The target is UPF0045 protein ECM15 from Eremothecium gossypii.

Target sequence: MSKLHTLVDICMVPLGTSSPSVSDYVTKIEKRIRESHLKSTMHSFGTTIEGPWDEVMSLIGQLHEYSHELGYVRIHTEMRLGTRTDKQQTAQDKVDVVEKKLSDY

Starting binder, the first template: QSEAEEAVEYIYDWFEENGGIYTEADIKEFYELIKGLDEDELAAYFAEYDDPQIQRLYVSILFFKLQ

A model of the two together, with the target as the first chain:
């Protein structure tokens, strides 16, 4: 079990037949990432996801399972992943942000 | 030859000539080439190359479109 602060840039690419729609697939994957409540940012080369290692890797596994449920038999995934130990967990960061906003109000 | 096939062929030839390296500006240009064309045809033609790198390029164009 690892809570190591992780940042991953991921691009999941379905291979095989042209069905179902690749455009719909990209949208569904992004929606599932946003539902995870991990911090994420979509860009032209993929999506960055930030959080504890265990949660990030679990989400990636779930996204692959979801991709297969959608009908794709083969997923090619490219990732660039980094970790750092000089930054606190996002849960504590969220609390600190809320507290600061309340004090400024 | 359909407009979709022509566009995908142009993008693939460019991709090969540039060693598989592209920027966001290139993605924008590729999107302009395929904008309005049939998405099912585009997906089929990109997949026909059986190349994960060209398929990744198509997905990147879709990311650009969704922004």
């Amino acid at each position: 079990m690892s809570k190591l602060h992780t940042l991953v840039d991921i691009c999941m690419v379905p291979l095989g037949t042209s069905s179902p729609s690749v455009s719909d697939y990209v949208t569904k994957i992004e929606k599932r990432i946003r539902e995870s409540h991990l911090k994420s940012t979509m860009h032209s080369f993929g999506t960055t996801i930030e959080g504890p290692w265990d949660e990030v890797m679990s989400l990636i596994g779930q996204l692959h399972e979801y991709s297969h449920e959608l009908g794709y038999v083969r997923i090619h995934t490219e990732m660039r992943l980094g970790t750092r130990t000089d930054k606190q967990q996002t849960a504590q960061d969220k609390v600190d942000v809320v507290e600061k906003k309340l004090s400024d109000y | 030859q359909s407009e979709a096939e022509e566009a995908v062929e142009y993008i693939y030839d460019w991709f090969e000539e540039n060693g598989g390296i592209y920027t966001e500006a290139d993605i924008k240009e590729f999107y302009e080439l395929i904008k309005g064309l049939d998405e099912d045809e585009l997906a089929a033609y990109f997949a026909e190359y059986d190349d994960p790198q060209i398929q990744r390029l198509y997905v990147s164009i879709l990311f650009f479109k969704l922004q």

All structures and binding outcomes here come from computation, not experiment.

## Candidate 1

Problem: What happens to affinity when Leu62Gln is introduced into the binder?

Solution: Predicted affinity holds steady, and the template stays. Leu62, in binder helix 4, lies against target Val22, Ser23 and Val26. Glutamine cannot be placed reliably, but a hydrophobic side chain seems optional here.

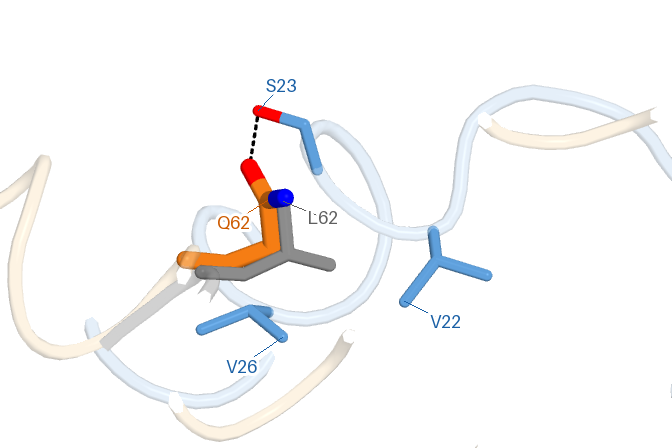
Leu62Gln beside target Val22, Ser23 and Val26, with the old side chain gray, the new orange and target residues blue. In every panel, a dashed line is a polar contact in that particular model; a bond that most other predictions lack is treated as absent in the text.

## Candidate 2

Problem: Is Glu24Gln+Ala43Tyr+Leu62Asn+Phe63Asn likely to hurt the interaction?

Solution: Yes, it is predicted to. Binder Glu24 hydrogen-bonds to target Ser44, and binder Phe63 covers target Val26, Glu30, Met42, Ser44 and Gly46. Small, polar asparagine may cover that patch poorly, though the new arrangement is uncertain and no replacement is isolated.

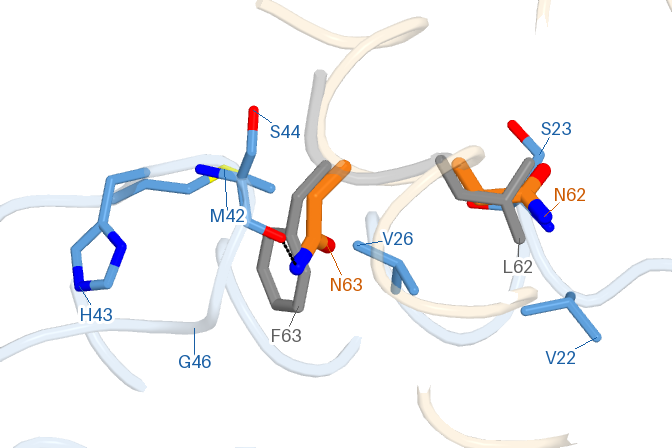
Phe63Asn and Leu62Asn near target Val22, Val26 and Met42.

## Candidate 3

Problem: Would Gln53Ile+Phe64Tyr hurt how the binder sticks?

Solution: No, little effect is expected. Gln53 and Phe64 only graze target Glu78 and Ser44, respectively, which may explain the tolerance. The new contacts are unresolved.

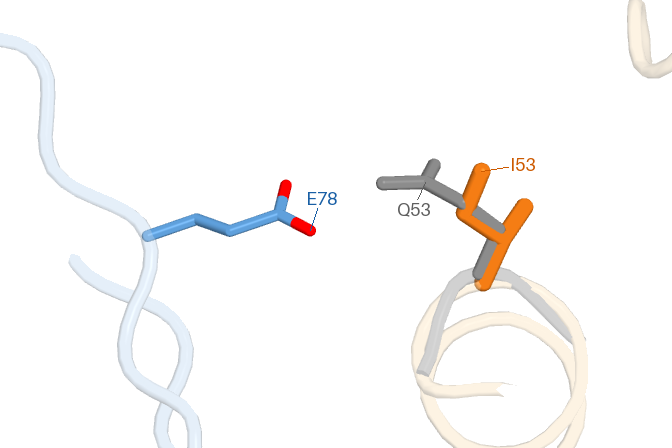
Gln53Ile beside target Glu78.

## Candidate 4

Problem: Should Gln55Met be prioritized when choosing binders to make?

Solution: No, predicted binding falls. Binder Gln55 rests on target Val13 and Leu15 and hydrogen-bonds to the Pro14 backbone. Methionine's placement is uncertain, but its side chain cannot donate that bond, a possible cost.

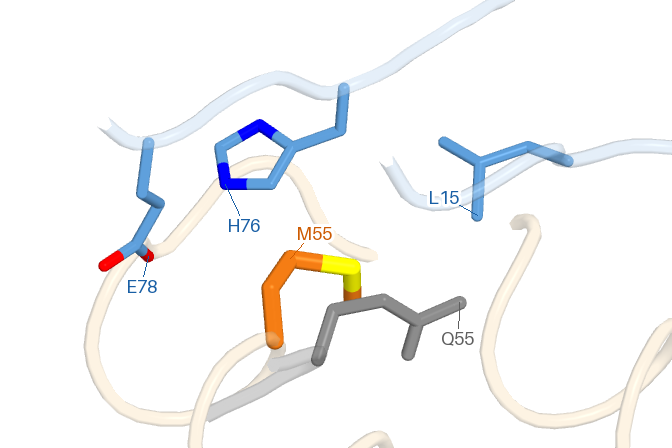
Gln55Met with target Leu15, His76 and Glu78, the old binder overlaid on the new pose.

## Candidate 5

Problem: Is complex formation favored or disfavored by Ile27Val?

Solution: Disfavored, as modelled. Ile27, in binder helix 2, leans on target Phe45. Valine is a carbon shorter and may reach the ring less well, though no dependable structure confirms this.

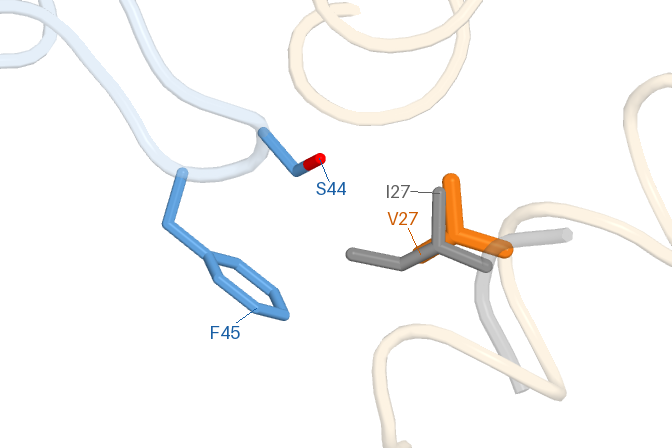
Ile27Val near target Ser44 and Phe45.

## Candidate 6

Problem: Is Gln55Val+Arg56Leu+Ser60Leu+Phe63Tyr a stronger binder?

Solution: No, it is predicted to be weaker. Binder Arg56 forms a salt bridge with target Glu78 and hydrogen-bonds to the Phe45 backbone, while binder Ser60 bonds to target Ser44's backbone. Leucine side chains can do none of this, which may contribute, but the new geometry is unclear.

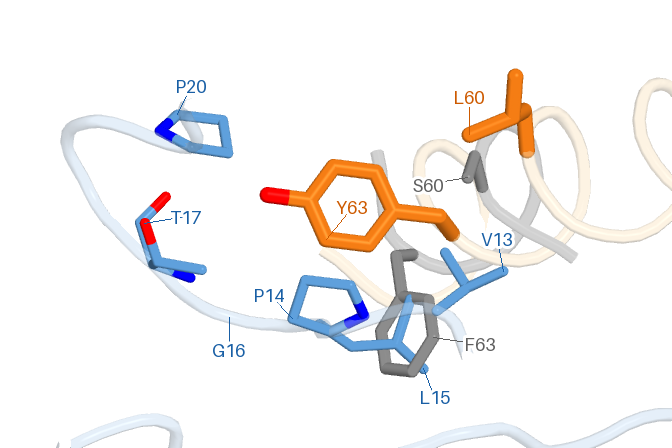
Phe63Tyr and Ser60Leu with target Val13, Pro14 and Leu15, the old binder overlaid on the new pose.

## Candidate 7

Problem: What happens to affinity with Gln53Lys?

Solution: Computed affinity holds steady, so the starting design remains the template. Gln53 only brushes target Glu78, and lysine finds no lasting partner despite its complementary charge. Binder Ala43 gains contact with target Pro20 and Val22, without evident benefit.

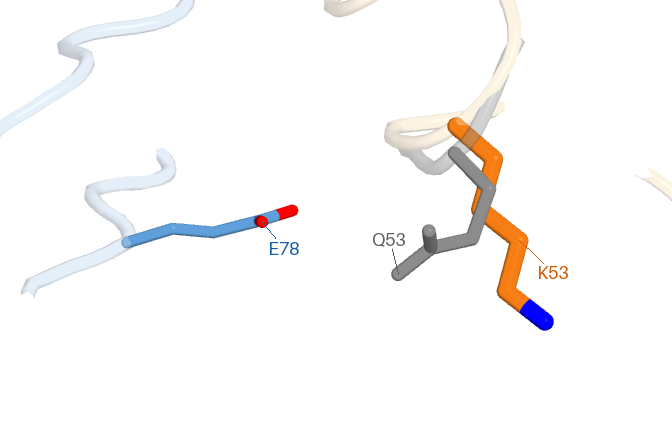
Gln53Lys beside target Glu78.

## Candidate 8

Problem: Is Gln55Met+Phe63Leu likely to harm the interaction?

Solution: No, it is predicted to help greatly, and this becomes the template. Met55 keeps target Val13 and Leu15 but loses the Pro14 bond. Leu63 meets the same residues as phenylalanine, and binder Ala43 gains target Val22. Since Gln55Met alone does worse, Phe63Leu makes the difference, at least alongside Met55. Perhaps the smaller, branched side chain fits more comfortably.

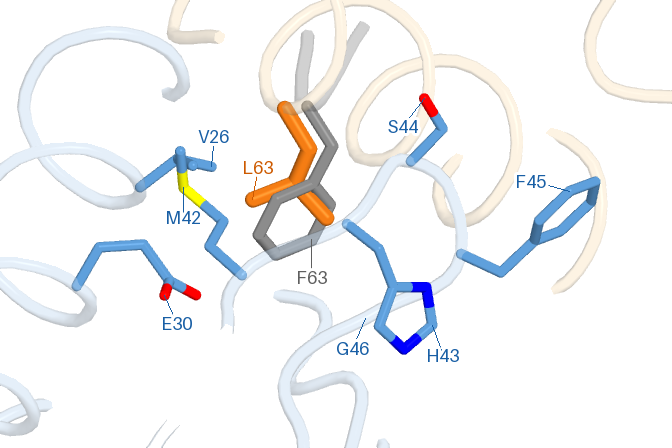
Phe63Leu among target Val26, Glu30, Met42, Ser44 and Gly46.

## Candidate 9

Problem: Would Thr23Met+Val59Trp+Phe64His+Leu66Ile loosen the binder's hold?

Solution: Yes, it is predicted to hurt badly. Val59 sits against target Val13 and Val26, and binder Leu66 against target Met42. Bulky tryptophan may crowd the valines, but four replacements and an unsettled complex leave the cause open.

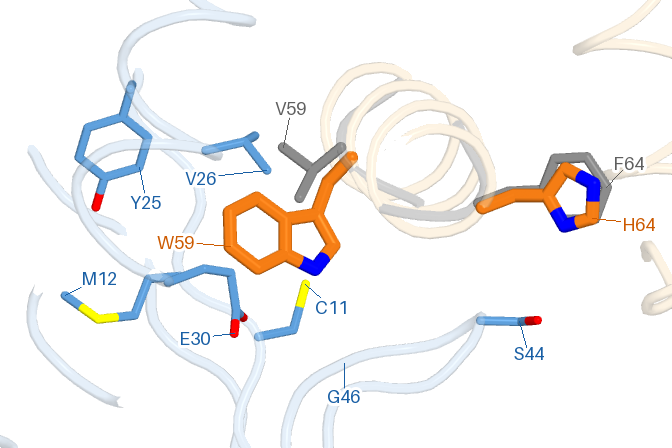
Val59Trp and Phe64His near target Cys11, Val26 and Ser44.

## Candidate 10

Problem: Does Gln53Ala+Leu62Gln deserve priority?

Solution: Not particularly; predicted binding is about unchanged, and the template stays. Ala53 gives up a hydrogen bond to target Glu78. Gln62 loses target Val22 but hydrogen-bonds to Ser23, as does binder Lys65, so gains may offset losses.

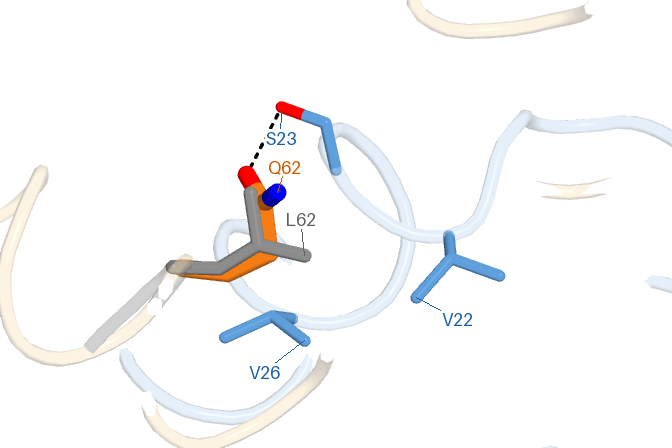
Leu62Gln beside target Val22, Ser23 and Val26.

## Candidate 11

Problem: Does Arg56Leu+Ser60Leu+Leu62Ser+Phe64Gln favor or disfavor complex formation?

Solution: Formation is strongly disfavored in the prediction, with no trustworthy arrangement. As in candidate 6, the binder loses the side chains that bond to target Glu78 and the Ser44 and Phe45 backbone. The repetition suggests these links matter, without isolating any.

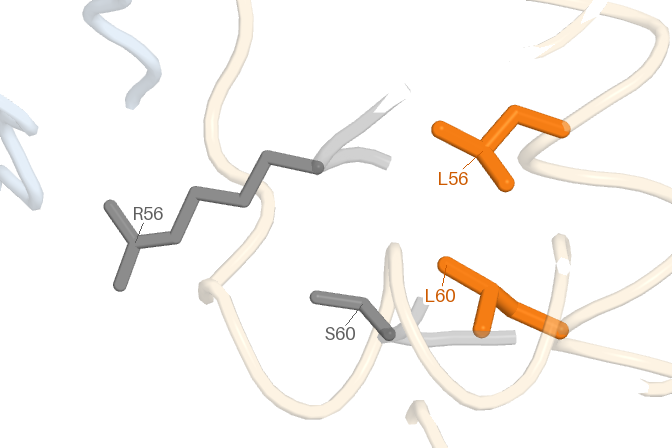
Arg56Leu and Ser60Leu, the old binder overlaid on the new pose, with no target residue close enough to draw.

## Candidate 12

Problem: Is the Leu62Phe variant a stronger binder?

Solution: Yes, slightly, by prediction, and it becomes the template. Like leucine, phenylalanine touches target Val22, Ser23 and Val26, perhaps covering them more fully. Elsewhere, binder Glu39, Ala43 and Met55 lose contacts with target Ser23, Val22 and Val13, respectively.

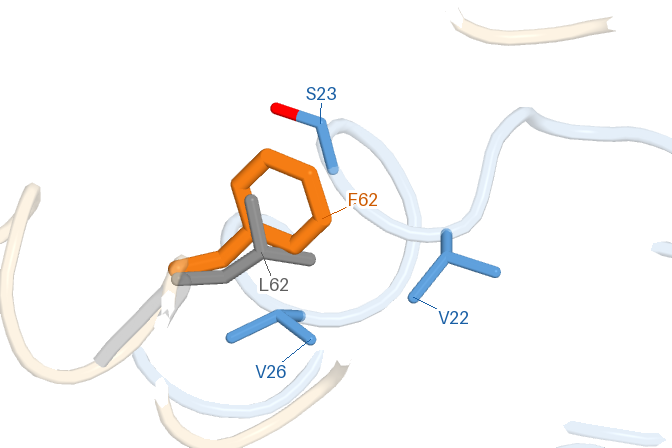
Leu62Phe beside target Val22, Ser23 and Val26.

## Candidate 13

Problem: How does affinity respond to Ala43Asp+Ala47Met?

Solution: Predicted affinity probably falls. Both alanines, in binder helix 3, have little or no target contact. Asp43 now touches target Val22 and bonds to its backbone, and Met47 reaches target Ser19. However, binder Gln53 and Ser60 lose hydrogen bonds to target Glu78 and Ser44, possibly outweighing those gains.

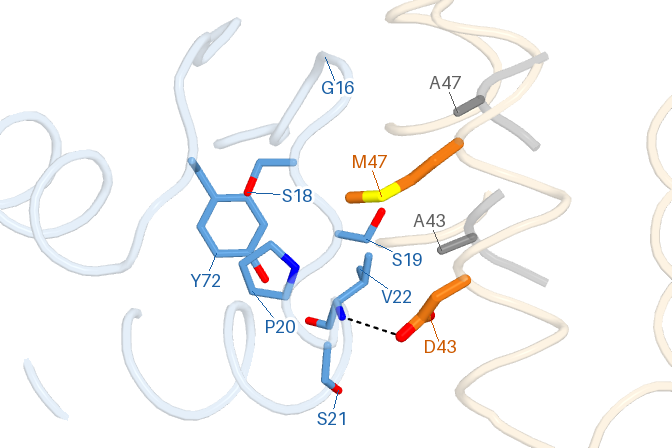
Ala47Met and Ala43Asp near target Ser19, Pro20 and Val22.

## Candidate 14

Problem: Is Phe15Leu+Gly36Asp+Ala43Asp+Ala44Lys likely to hurt the interaction?

Solution: No, it is expected to help, and all four replacements enter the template. Asp43 settles against target Val22, which alanine only skims; the other three make no lasting target contact. Binder Asp50 gains a salt bridge with target Arg74, while binder Gln53 loses its bond to target Glu78. The bridge may explain the gain, but no single replacement can be credited.

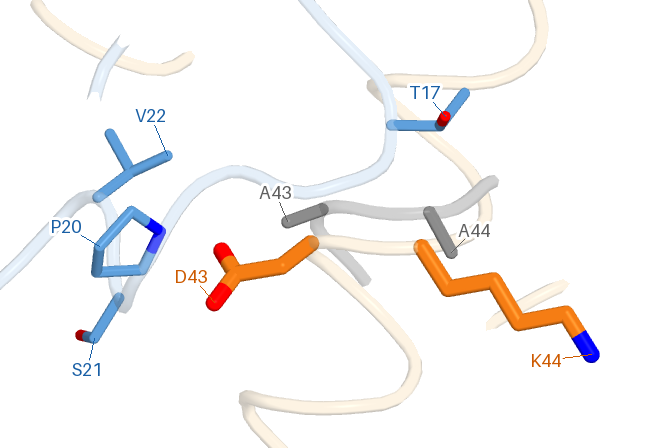
Ala43Asp and Ala44Lys near target Thr17, Pro20, Ser21 and Val22.

## Candidate 15

Problem: Would Ala47Gln+Pro52Ile+Phe62Leu+Leu63Arg hurt binding?

Solution: Yes, the predicted loss is large. Binder Ala47 and Pro52 touch target Thr17 and His76, respectively, while binder Leu63 covers the patch around target Val26 and Met42. Long, charged arginine may suit that patch poorly, though the new contacts are unknown and the other replacements may contribute.

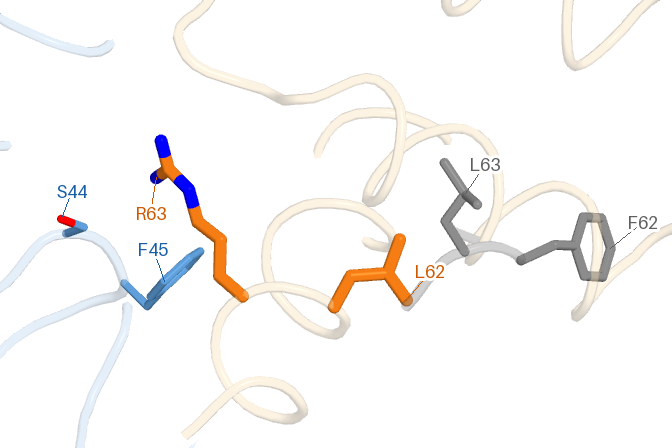
Leu63Arg and Phe62Leu with target Ser44 and Phe45, the old binder overlaid on the new pose.

## Candidate 16

Problem: Should Val59Asp+Leu63Lys be prioritized?

Solution: No, computed binding falls sharply. Asp59 keeps target Val13 but loses Val26. Lys63 gains a salt bridge with target Glu30 but loses Ser44 and Gly46. Stripping water from charged groups against hydrophobic residues plausibly costs more than the bridge returns.

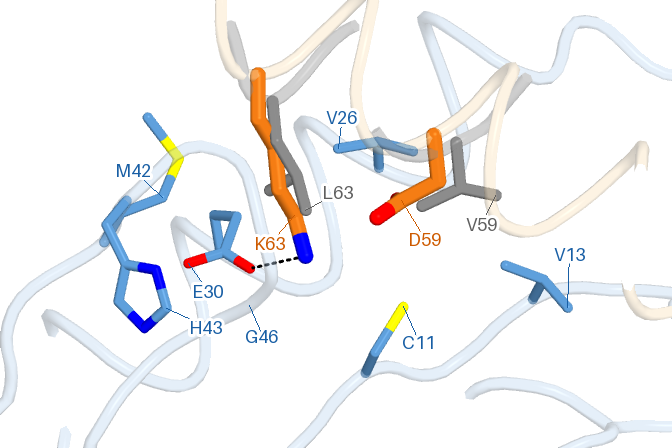
Leu63Lys and Val59Asp near target Val13, Val26, Glu30 and Met42.

## Candidate 17

Problem: Is the complex favored or disfavored by Met55Ala+Phe62Leu?

Solution: Disfavored, as modelled. Met55 rests on target Leu15, which alanine scarcely reaches. Leu62 keeps phenylalanine's partners but reverses an earlier slight gain. Reduced hydrophobic coverage may be responsible, despite new contacts elsewhere.

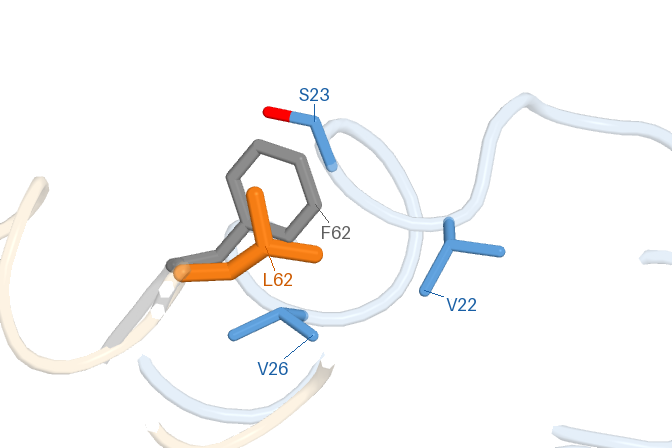
Phe62Leu beside target Val22, Ser23 and Val26.

## Candidate 18

Problem: Does Ser60Tyr+Phe64Ser make a stronger binder?

Solution: No, it is predicted to be far weaker. Small Ser60 bonds to target Ser44's backbone, whereas binder Phe64 hardly meets the target. Tyrosine may not fit serine's space, but the complex is poorly defined and neither replacement is tested alone.

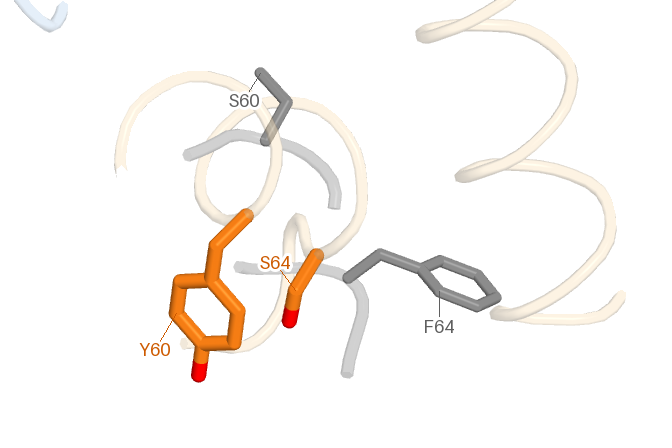
Ser60Tyr and Phe64Ser, the old binder overlaid on the new pose, with no target residue near enough to draw.

## Candidate 19

Problem: What happens to affinity when Gln67His is introduced?

Solution: Predicted affinity falls. The binder's terminal Gln67 touches target His43 and hydrogen-bonds to Ser44. Histidine touches target Met42, His43 and Ser44 but lacks that bond, which seems worth more than the added packing.

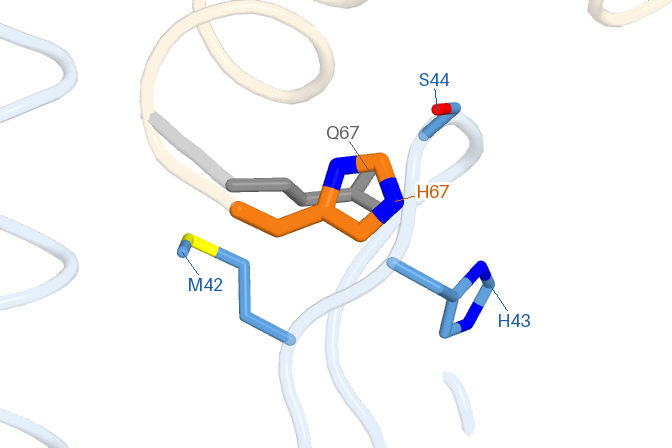
Gln67His beside target Met42, His43 and Ser44.

## What the predictions favor

Candidate 14 is the best design, predicted to bind far better than the start. It carries Phe15Leu+Gly36Asp+Ala43Asp+Ala44Lys+Gln55Met+Leu62Phe+Phe63Leu.

Final sequence: QSEAEEAVEYIYDWLEENGGIYTEADIKEFYELIKDLDEDELDKYFAEYDDPQIMRLYVSIFLFKLQ

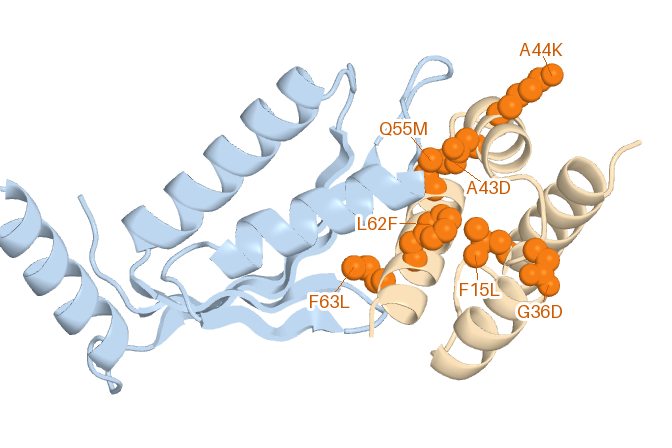
The final complex, with the target pale blue, the binder pale orange and replaced side chains as orange spheres.

Binder helix 4 carries most of the interface. The predictions favor moderately sized hydrophobic side chains at its center: Leu63 against target Val26 and Met42, and Val59 against target Val13 and Val26. Position 62 tolerates glutamine but slightly prefers phenylalanine, and position 53 appears permissive. Met55 covers target Leu15 in the best design, although introducing it alone is unfavorable.

Around this center, the predictions favor keeping binder Ile27 against target Phe45, binder Ser60 and Gln67 hydrogen-bonded to target Ser44, and binder Arg56 and Asp50 paired with target Glu78 and Arg74, respectively. Judging from combined replacements, they discourage charges at binder positions 59 and 63, bulk at 59 and 60, and exchanging the polar side chains at 56 and 60 for hydrophobic ones.